Antibody replacements at the surface of an HD domain-containing protein

A tryptophan, set on a helix among acidic side chains, marks the site studied here on an HD domain-containing protein from Clupeocephala. The binder is an antibody Fv.

Target sequence, possibly a single domain: MKRLQVEHAPHCSHEAKLVKLADKLYNLRDLNRCTPVGWTAERVQDYFIWASEVVKGLRGTNPALEEKLDQLFQQRNVHI

Starting Fv: VH: EVQLQQSGAELVKPGASVKLSCTASGFTFTNHIMHWVKQRPEQGLEWIGRIFPDIGLTKYDPKFQGKATITADTSSNTAYLQLSSLTSEDTAVYYCARGSFLSYWGQGTTLTVSS VL: DIVLTQSQKFMSTSVGDRVSVTCKASQNVRSTLAWYQQKPGQSPKALIYSASTRHSGVPDRFTGSGSGTDFTLTISNVQSEDLAEYFCQQGYSTPYTFGGGTKLEIK

Predicted starting complex, target first:
């Protein structure tokens, strides 16, 4: 699941890249709002690091969405 | 209980290759990053690299690029460290560790490279 | 690479004392700094993550503080079992790096 997102991100259409950026933004905001049952702080951090790798493949698609994502990464101390 | 069980000590000759293993139990292997760390008395602890086991995505310290290859087998919940072209500088204890906080460590594997 | 410097290689103390182990980063690592304890013949044990958060099961006499570049591990009411080497580690920027260690001896 997560592997396909990282591998596929740089190779999909511009419109699909926009959807992927929006999905990551929504998912990361949701994760900050409510930690899933059974998740530890470390697992949340691992997820943010994984999400940052997906977003690397989407760079250059939409500066506004990318900036919002980068703010979330910085809040979690994920080096962008 | 989170456990990382590492393979046994290795004695190998210069120029050979070796593959060390780290088998996980007590957690979902694919949910966490796995790291490898080298320890020598004079050099201390050195981070070799990490892998996301579910996707095989790796990142290495440049000093270990070409020396180390990190892989994972999700069917056996095992991470691997392969070291190639062994020299005496590769003699060390090697640890696996789990998670972005490196919260859980294996017991270590002693590698001795000797002629 | 971000270099972590533990300026004291050896420290000597007595049971019941308070000691502070310092770690200085060459670049801002935010709060992404961990502390580890390694006893002779053992693997590292995680004590502190995110600069000041104790791992489960770590006694509250171990306190982490600091952010940015200057970090401290404080051990209050030192016990004989605290004889170990202490390492800081930054997980902010790859390659992740460790401090050179501070060996704590108990008189």
């Amino acid at each position: 699941m997560k592997r396909l997102q990282v591998e596929h991100a740089p190779h999909c259409s511009h419109e699909a890249k926009l959807v992927k950026l929006a999905d990551k933004l929504y998912n990361l905001r949701d994760l900050n709002r409510c930690t899933p049952v059974g998740w530890t702080a470390e697992r949340v951090q691992d997820y943010f690091i994984w999400a940052s790798e997906v977003v690397k493949g989407l760079r250059g698609t939409n500066p506004a969405l990318e900036e919002k994502l980068d703010q979330l990464f910085q809040q979690r101390n994920v080096h962008i | 209980e989170v456990q990382l069980q590492q393979s046994g000590a290795e004695l190998v000759k210069p120029g050979a290759s070796v593959k060390l293993s780290c088998t996980a139990s007590g957690f979902t292997f694919t949910n966490h990053i796995m790291h490898w760390v080298k320890q020598r008395p004079e050099q201390g602890l050195e981070w070799i690299g990490r892998i996301f086991p579910d996707i095989g995505l790796t990142k290495y310290d440049p000093k270990f690029q070409g020396k180390a290859t990190i892989t994972a087998d999700t069917s056996s919940n095992t991470a691997y460290l392969q070291l190639s072209s062994l020299t005496s500088e590769d003699t060390a204890v090697y640890y696996c560790a789990r998670g972005s906080f490196l919260s859980y460590w294996g017991q270590g594997t002693t590698l001795t490279v000797s002629s | 690479d971000i270099v972590l410097t533990q300026s004291q290689k050896f420290m000597s103390t007595s049971v019941g004392d308070r000691v502070s182990v310092t770690c200085k980063a060459s670049q801002n690592v935010r709060s992404t700094l961990a502390w580890y304890q390694q006893k002779p013949g053992q693997s590292p044990k995680a004590l502190i993550y995110s600069a000041s958060t104790r791992h489960s099961g770590v006694p509250d006499r171990f306190t982490g503080s600091g952010s940015g570049t200057d970090f401290t591990l404080t051990i209050s009411n030192v016990q004989s079992e605290d004889l170990a080497e202490y390492f800081c580690q930054q997980g902010y920027s790859t390659p992740y790096t460790f401090g050179g260690g501070t060996k704590l001896e108990i008189k």

Numbering is sequential along each chain. Antibody residues are marked VH or VL, and unmarked residues belong to the target. Every structure and outcome reflects a computational model's reading of the interface rather than a laboratory measurement.

Initially, the VH loops cover the helical stretch from Ala41 to Glu53, which includes that tryptophan, Trp50, while VL meets Asn77 and His79. Each variant is compared with the parent sequence, the best design up to that point.

(1) VH S100A is predicted to bind more tightly and becomes the parent sequence. In CDR-H3, VH Ser100 lies against Gln45 and hydrogen-bonds to Asp46 through both side chain and backbone. Alanine keeps the backbone bond and packs against both residues, although VL Ser93 loses contact with His79. A methyl group may suit this close fit better than a hydroxyl, which is costly to strip of water.

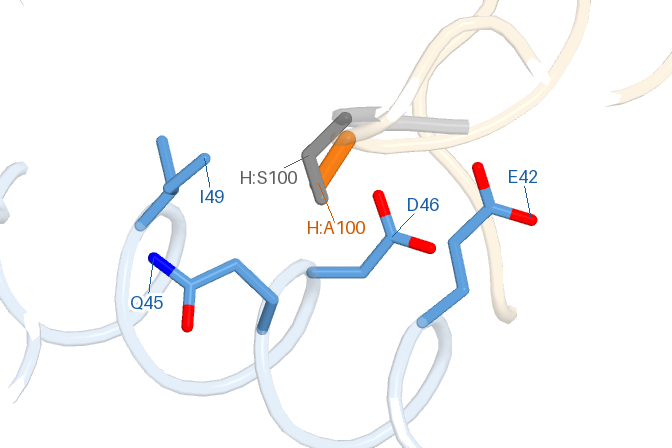
VH S100A beside Gln45 and Asp46, with the old side chain gray, the new one orange and target residues blue. Dashes in these pictures mark polar contacts in a single prediction; only those that persist from model to model count as bonds in the text.

(2) With VH G99Y + S103Y, predicted binding is far weaker. In the parent sequence, VH Gly99 only grazes Glu42 and Asp46, while VH Ser103 hydrogen-bonds to Glu42. The variant cannot be placed reliably on the target. The rings may crowd CDR-H3, but neither can be blamed individually.

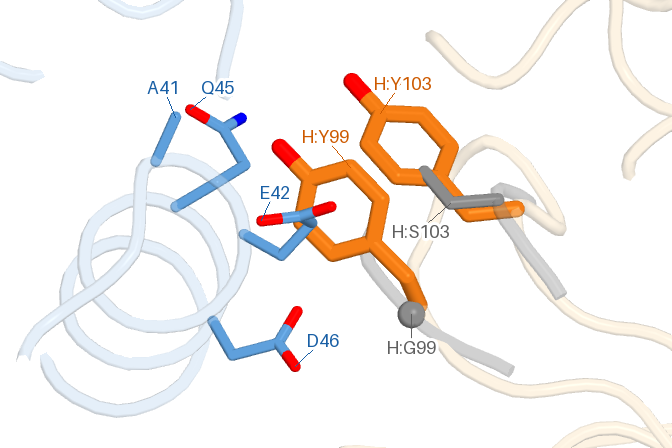
VH G99Y + S103Y near Glu42 and Asp46.

(3) The pair VH F101Y + VL Y49F is predicted to bind more weakly. VH Phe101 rests on Ala41, Glu42 and Gln45; tyrosine keeps its backbone bond to Glu42 but leaves Ala41. The framework residue VL Tyr49 also loses its marginal contact with Ala41. A new backbone bond from VH Ile55 to Arg3 apparently does not compensate.

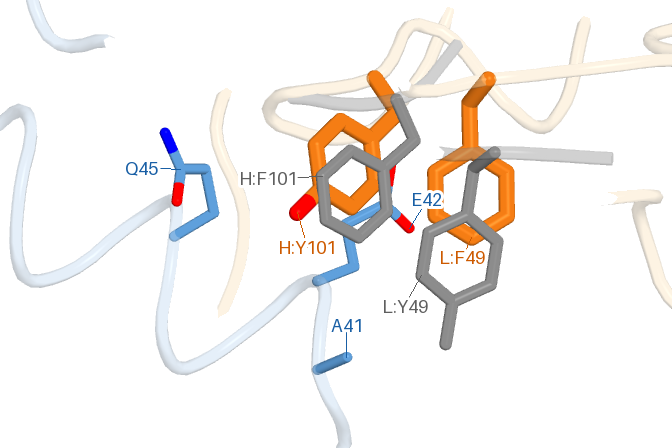
VH F101Y + VL Y49F beside Ala41, Glu42 and Gln45.

(4) Much weaker binding is predicted for VH A100L + VL Y92D. No dependable arrangement of the complex emerges. Leucine may be too large for the space against Gln45 and Asp46, while aspartate removes the CDR-L3 ring that covers Asn77 and His79. Either could be responsible.

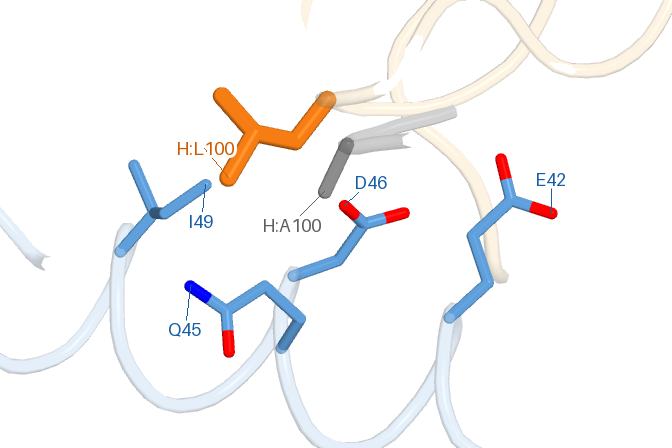
VH A100L beside Gln45 and Asp46.

(5) VH S103D is predicted to bind far more weakly. The serine's hydrogen bonding to Glu42 gives way to a close approach between negative charges, and VH Phe101 loses its backbone bond to the same glutamate. Repulsion is the likely cause, and renewed contact between VL Ser93 and His79 does not offset it.

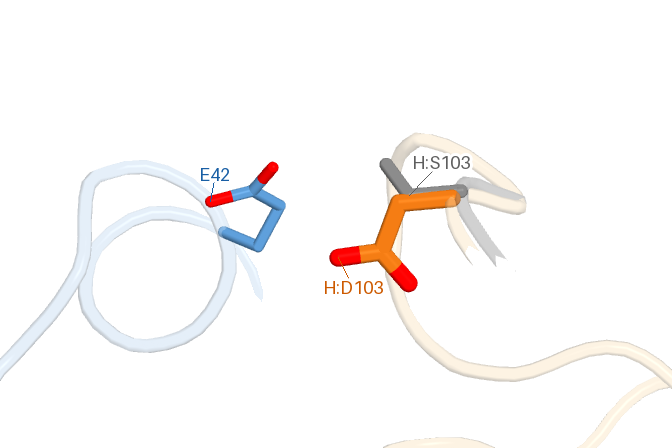
VH S103D at Glu42, with the old binder laid onto the new pose.

(6) For VH S103N, the prediction is weaker binding. Unlike serine, asparagine makes no lasting target contact. VH His32 gains packing on Glu42, but hydrogen bonds disappear between VH Ile33 and Asp46, VH Phe101 and Glu42, and VL Arg30 and the Gln74 backbone. Since even a neutral replacement suffers, serine's size and geometry probably matter alongside charge.

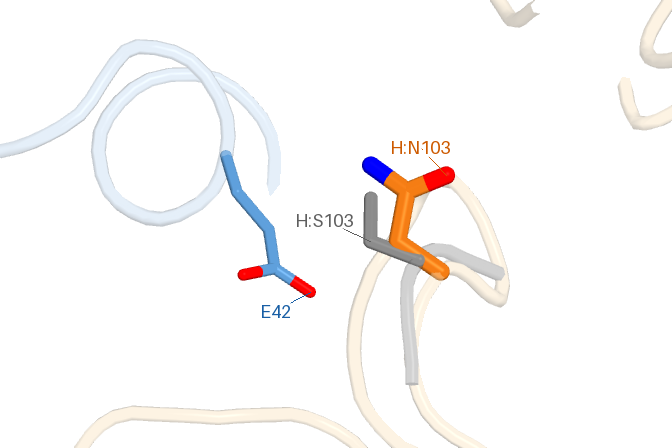
VH S103N beside Glu42.

(7) VH F52L leaves predicted binding essentially unchanged, and the parent sequence stands. The CDR-H2 phenylalanine packs on Ile49 and Trp50, whereas leucine leans on Glu53. An aromatic ring therefore seems dispensable here when another sizeable nonpolar group takes its place.

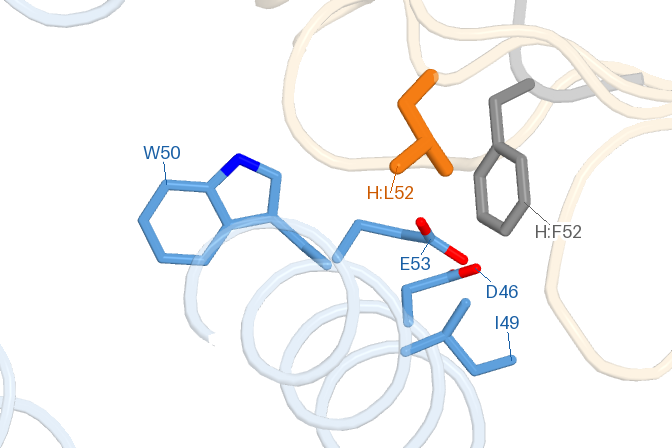
VH F52L among Ile49, Trp50 and Glu53.

(8) The variant VH F101L + VL Y92W is predicted to bind much more weakly. Leucine retains only packing on Glu42, giving up the phenylalanine's contacts with Ala41 and Gln45 and its backbone bond. Tryptophan adds Val78 to the tyrosine's partners, Asn77 and His79, and VL Thr32 reaches Asn77, but VL Arg30 lets go of Gln74 and Asn77. The lost VH ring is a plausible cause, though its effect is not isolated.

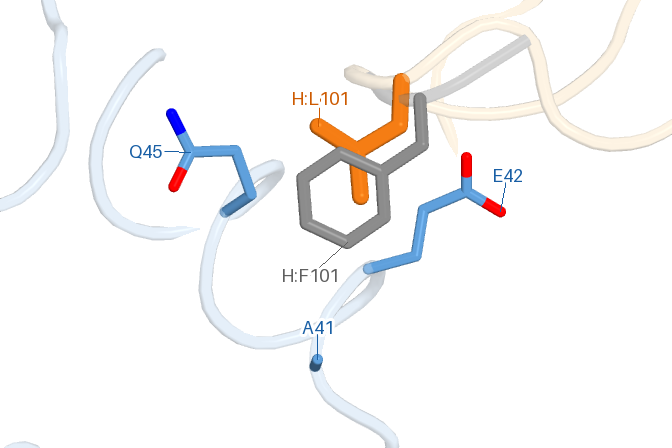
VH F101L beside Ala41, Glu42 and Gln45.

(9) VH D54A makes no appreciable difference to predicted binding and is not retained. Although this CDR-H2 aspartate forms a salt bridge with Lys2 in the starting model, in the parent sequence it merely brushes Trp50. Alanine has no consistent partner, which suggests a peripheral position.

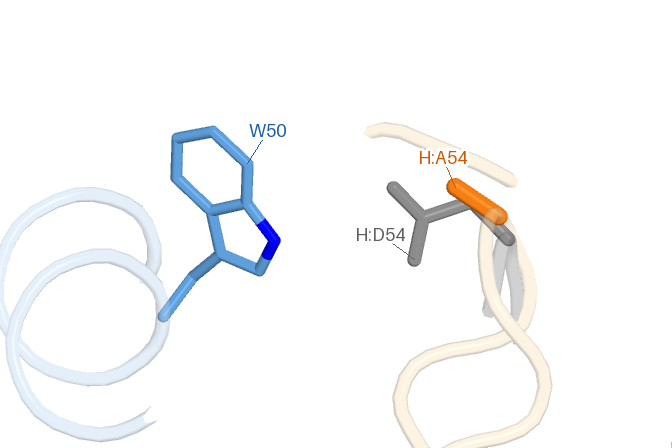
VH D54A near Trp50.

(10) Combining VH A100M + S103N gives far weaker predicted binding. The model finds no trustworthy placement for the antibody. The asparagine alone is less damaging, so methionine probably adds to the harm, perhaps by overfilling the space that alanine occupies against Gln45 and Asp46.

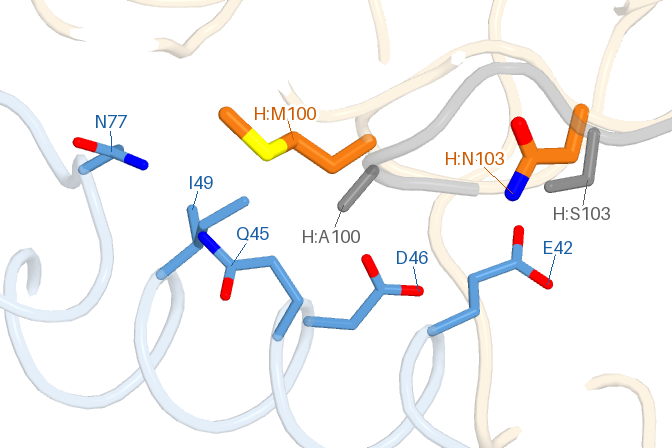
VH A100M + S103N near Glu42, Gln45 and Asp46.

(11) VH N31W + I33F is predicted to bind more tightly, and both CDR-H1 replacements enter the parent sequence. Tryptophan packs on Arg43, as asparagine did, but offers a broad ring of the kind that pairs well with arginine. Phenylalanine preserves isoleucine's backbone bond to Asp46 and packing on Asp46 and Ile49, and extends to Trp50, while VH Phe52 relinquishes Ile49. Greater aromatic coverage may explain the gain, which cannot be apportioned between the two.

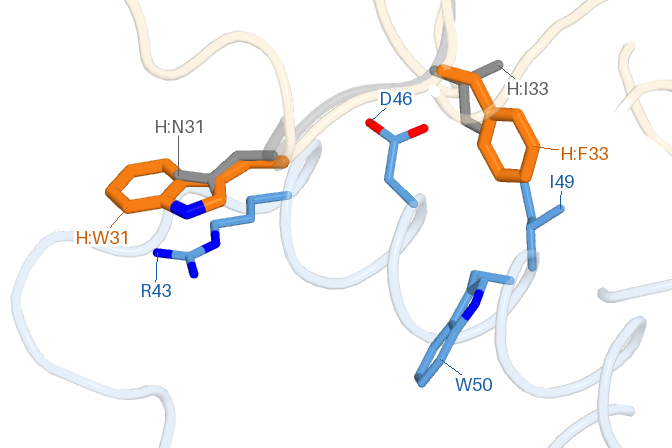
VH N31W + I33F against Arg43, Asp46, Ile49 and Trp50, with the old binder laid onto the new pose.

(12) With VL S31T + S93I, the antibody is predicted to bind more tightly, so both are carried forward. Threonine in CDR-L1 maintains the serine's hydrogen bond to Asn77. Isoleucine in CDR-L3 presents a larger nonpolar surface to His79, which serine touches in only some models. Elsewhere, VH Trp31 gains packing on Trp39 and a backbone bond to Arg43. The local partners are unchanged, leaving the source of the improvement uncertain.

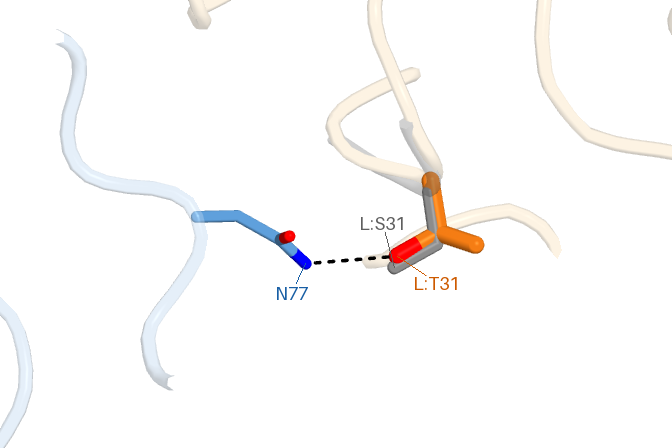
VL S31T beside Asn77.

(13) Predicted binding is about the same with VH R98K, and arginine stays. Either side chain forms a salt bridge from the base of CDR-H3 to Glu42, suggesting that positive charge matters more than the shape of the group carrying it.

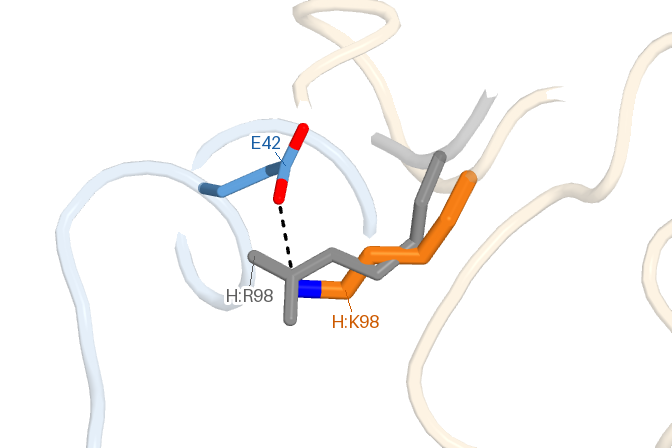
VH R98K beside Glu42.

(14) VH H32K is predicted to bind more weakly. The CDR-H1 histidine nestles among Glu42, Arg43 and Asp46 and hydrogen-bonds to the last. Lysine forfeits these contacts and brings its positive charge near Arg43, probably a repulsive pairing despite the nearby acids. VH Trp31 trades Trp39 and its backbone bond to Arg43 for Tyr47 and Trp50, and VH Ala100 gains a backbone bond to Glu42.

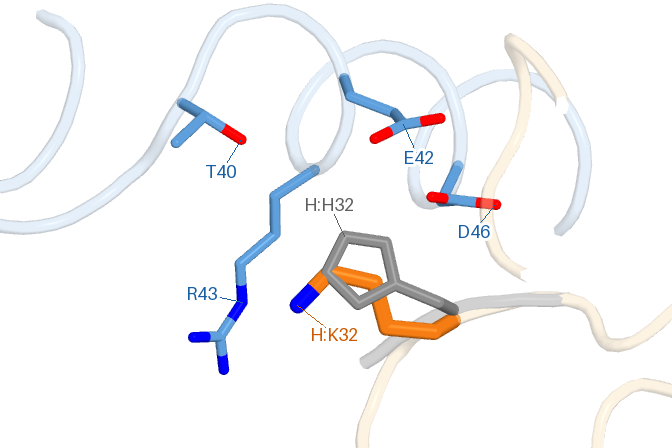
VH H32K among Glu42, Arg43 and Asp46.

(15) Weaker binding is predicted for VH F52V + L57S. Valine scarcely reaches Trp50, on which phenylalanine rests, and serine abandons the leucine's packing on Glu53. VH Phe33 also loses its packing on Asp46. Shortening both CDR-H2 side chains probably leaves the helix poorly covered, though their separate effects are unknown.

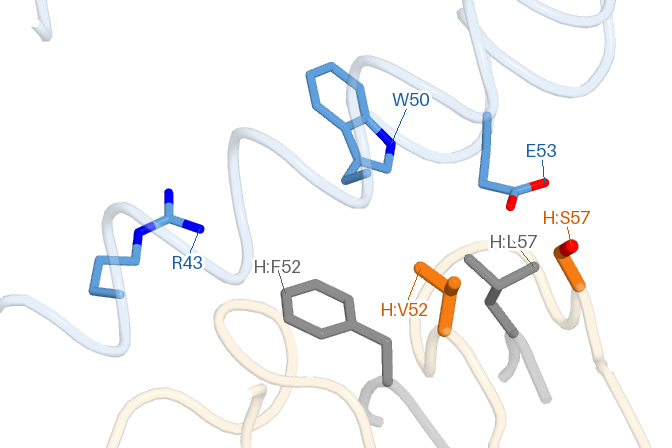
VH F52V + L57S near Trp50 and Glu53.

The best design overall is variant 12, carrying VH N31W + I33F + S100A and VL S31T + S93I. Its interface is modelled with confidence, and it is predicted to bind far more tightly than the starting Fv.

Final Fv: VH: EVQLQQSGAELVKPGASVKLSCTASGFTFTWHFMHWVKQRPEQGLEWIGRIFPDIGLTKYDPKFQGKATITADTSSNTAYLQLSSLTSEDTAVYYCARGAFLSYWGQGTTLTVSS VL: DIVLTQSQKFMSTSVGDRVSVTCKASQNVRTTLAWYQQKPGQSPKALIYSASTRHSGVPDRFTGSGSGTDFTLTISNVQSEDLAEYFCQQGYITPYTFGGGTKLEIK

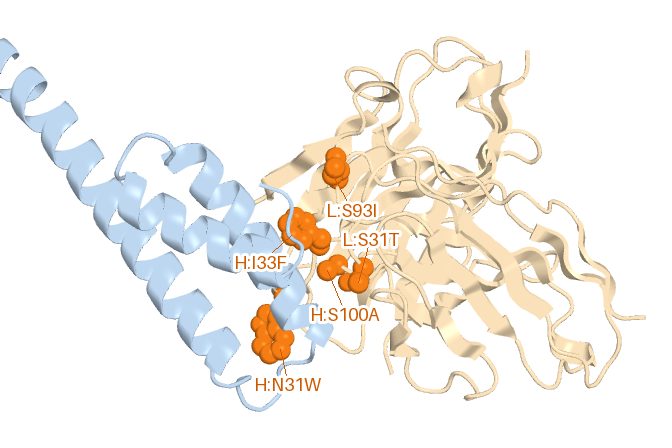
The final complex, with the target pale blue, the binder pale orange and side chains that differ from the start as orange spheres.

For this target, the predictions favor close packing around Glu42 and Asp46. CDR-H3 does best with a positive residue at VH 98, alanine at VH 100, phenylalanine at VH 101 and serine at VH 103. In CDR-H1, the favored arrangement is histidine at VH 32 between aromatic residues at VH 31 and VH 33, covering the surface from Trp39 to Trp50. Sizeable nonpolar residues suit VH 52 and VH 57, while VH Arg50 and VH Lys59 form salt bridges with Glu53, although neither is varied. At Asn77 and His79, the preferred combination is threonine at VL 31, tyrosine at VL 92 and isoleucine at VL 93.

The predictions argue against negative charge beside Glu42, lysine beside Arg43, and shrinking VH 52 and VH 57 together. Bulky residues at VH 99, VH 100 and VH 103 also appear unfavorable, though that evidence comes from paired replacements.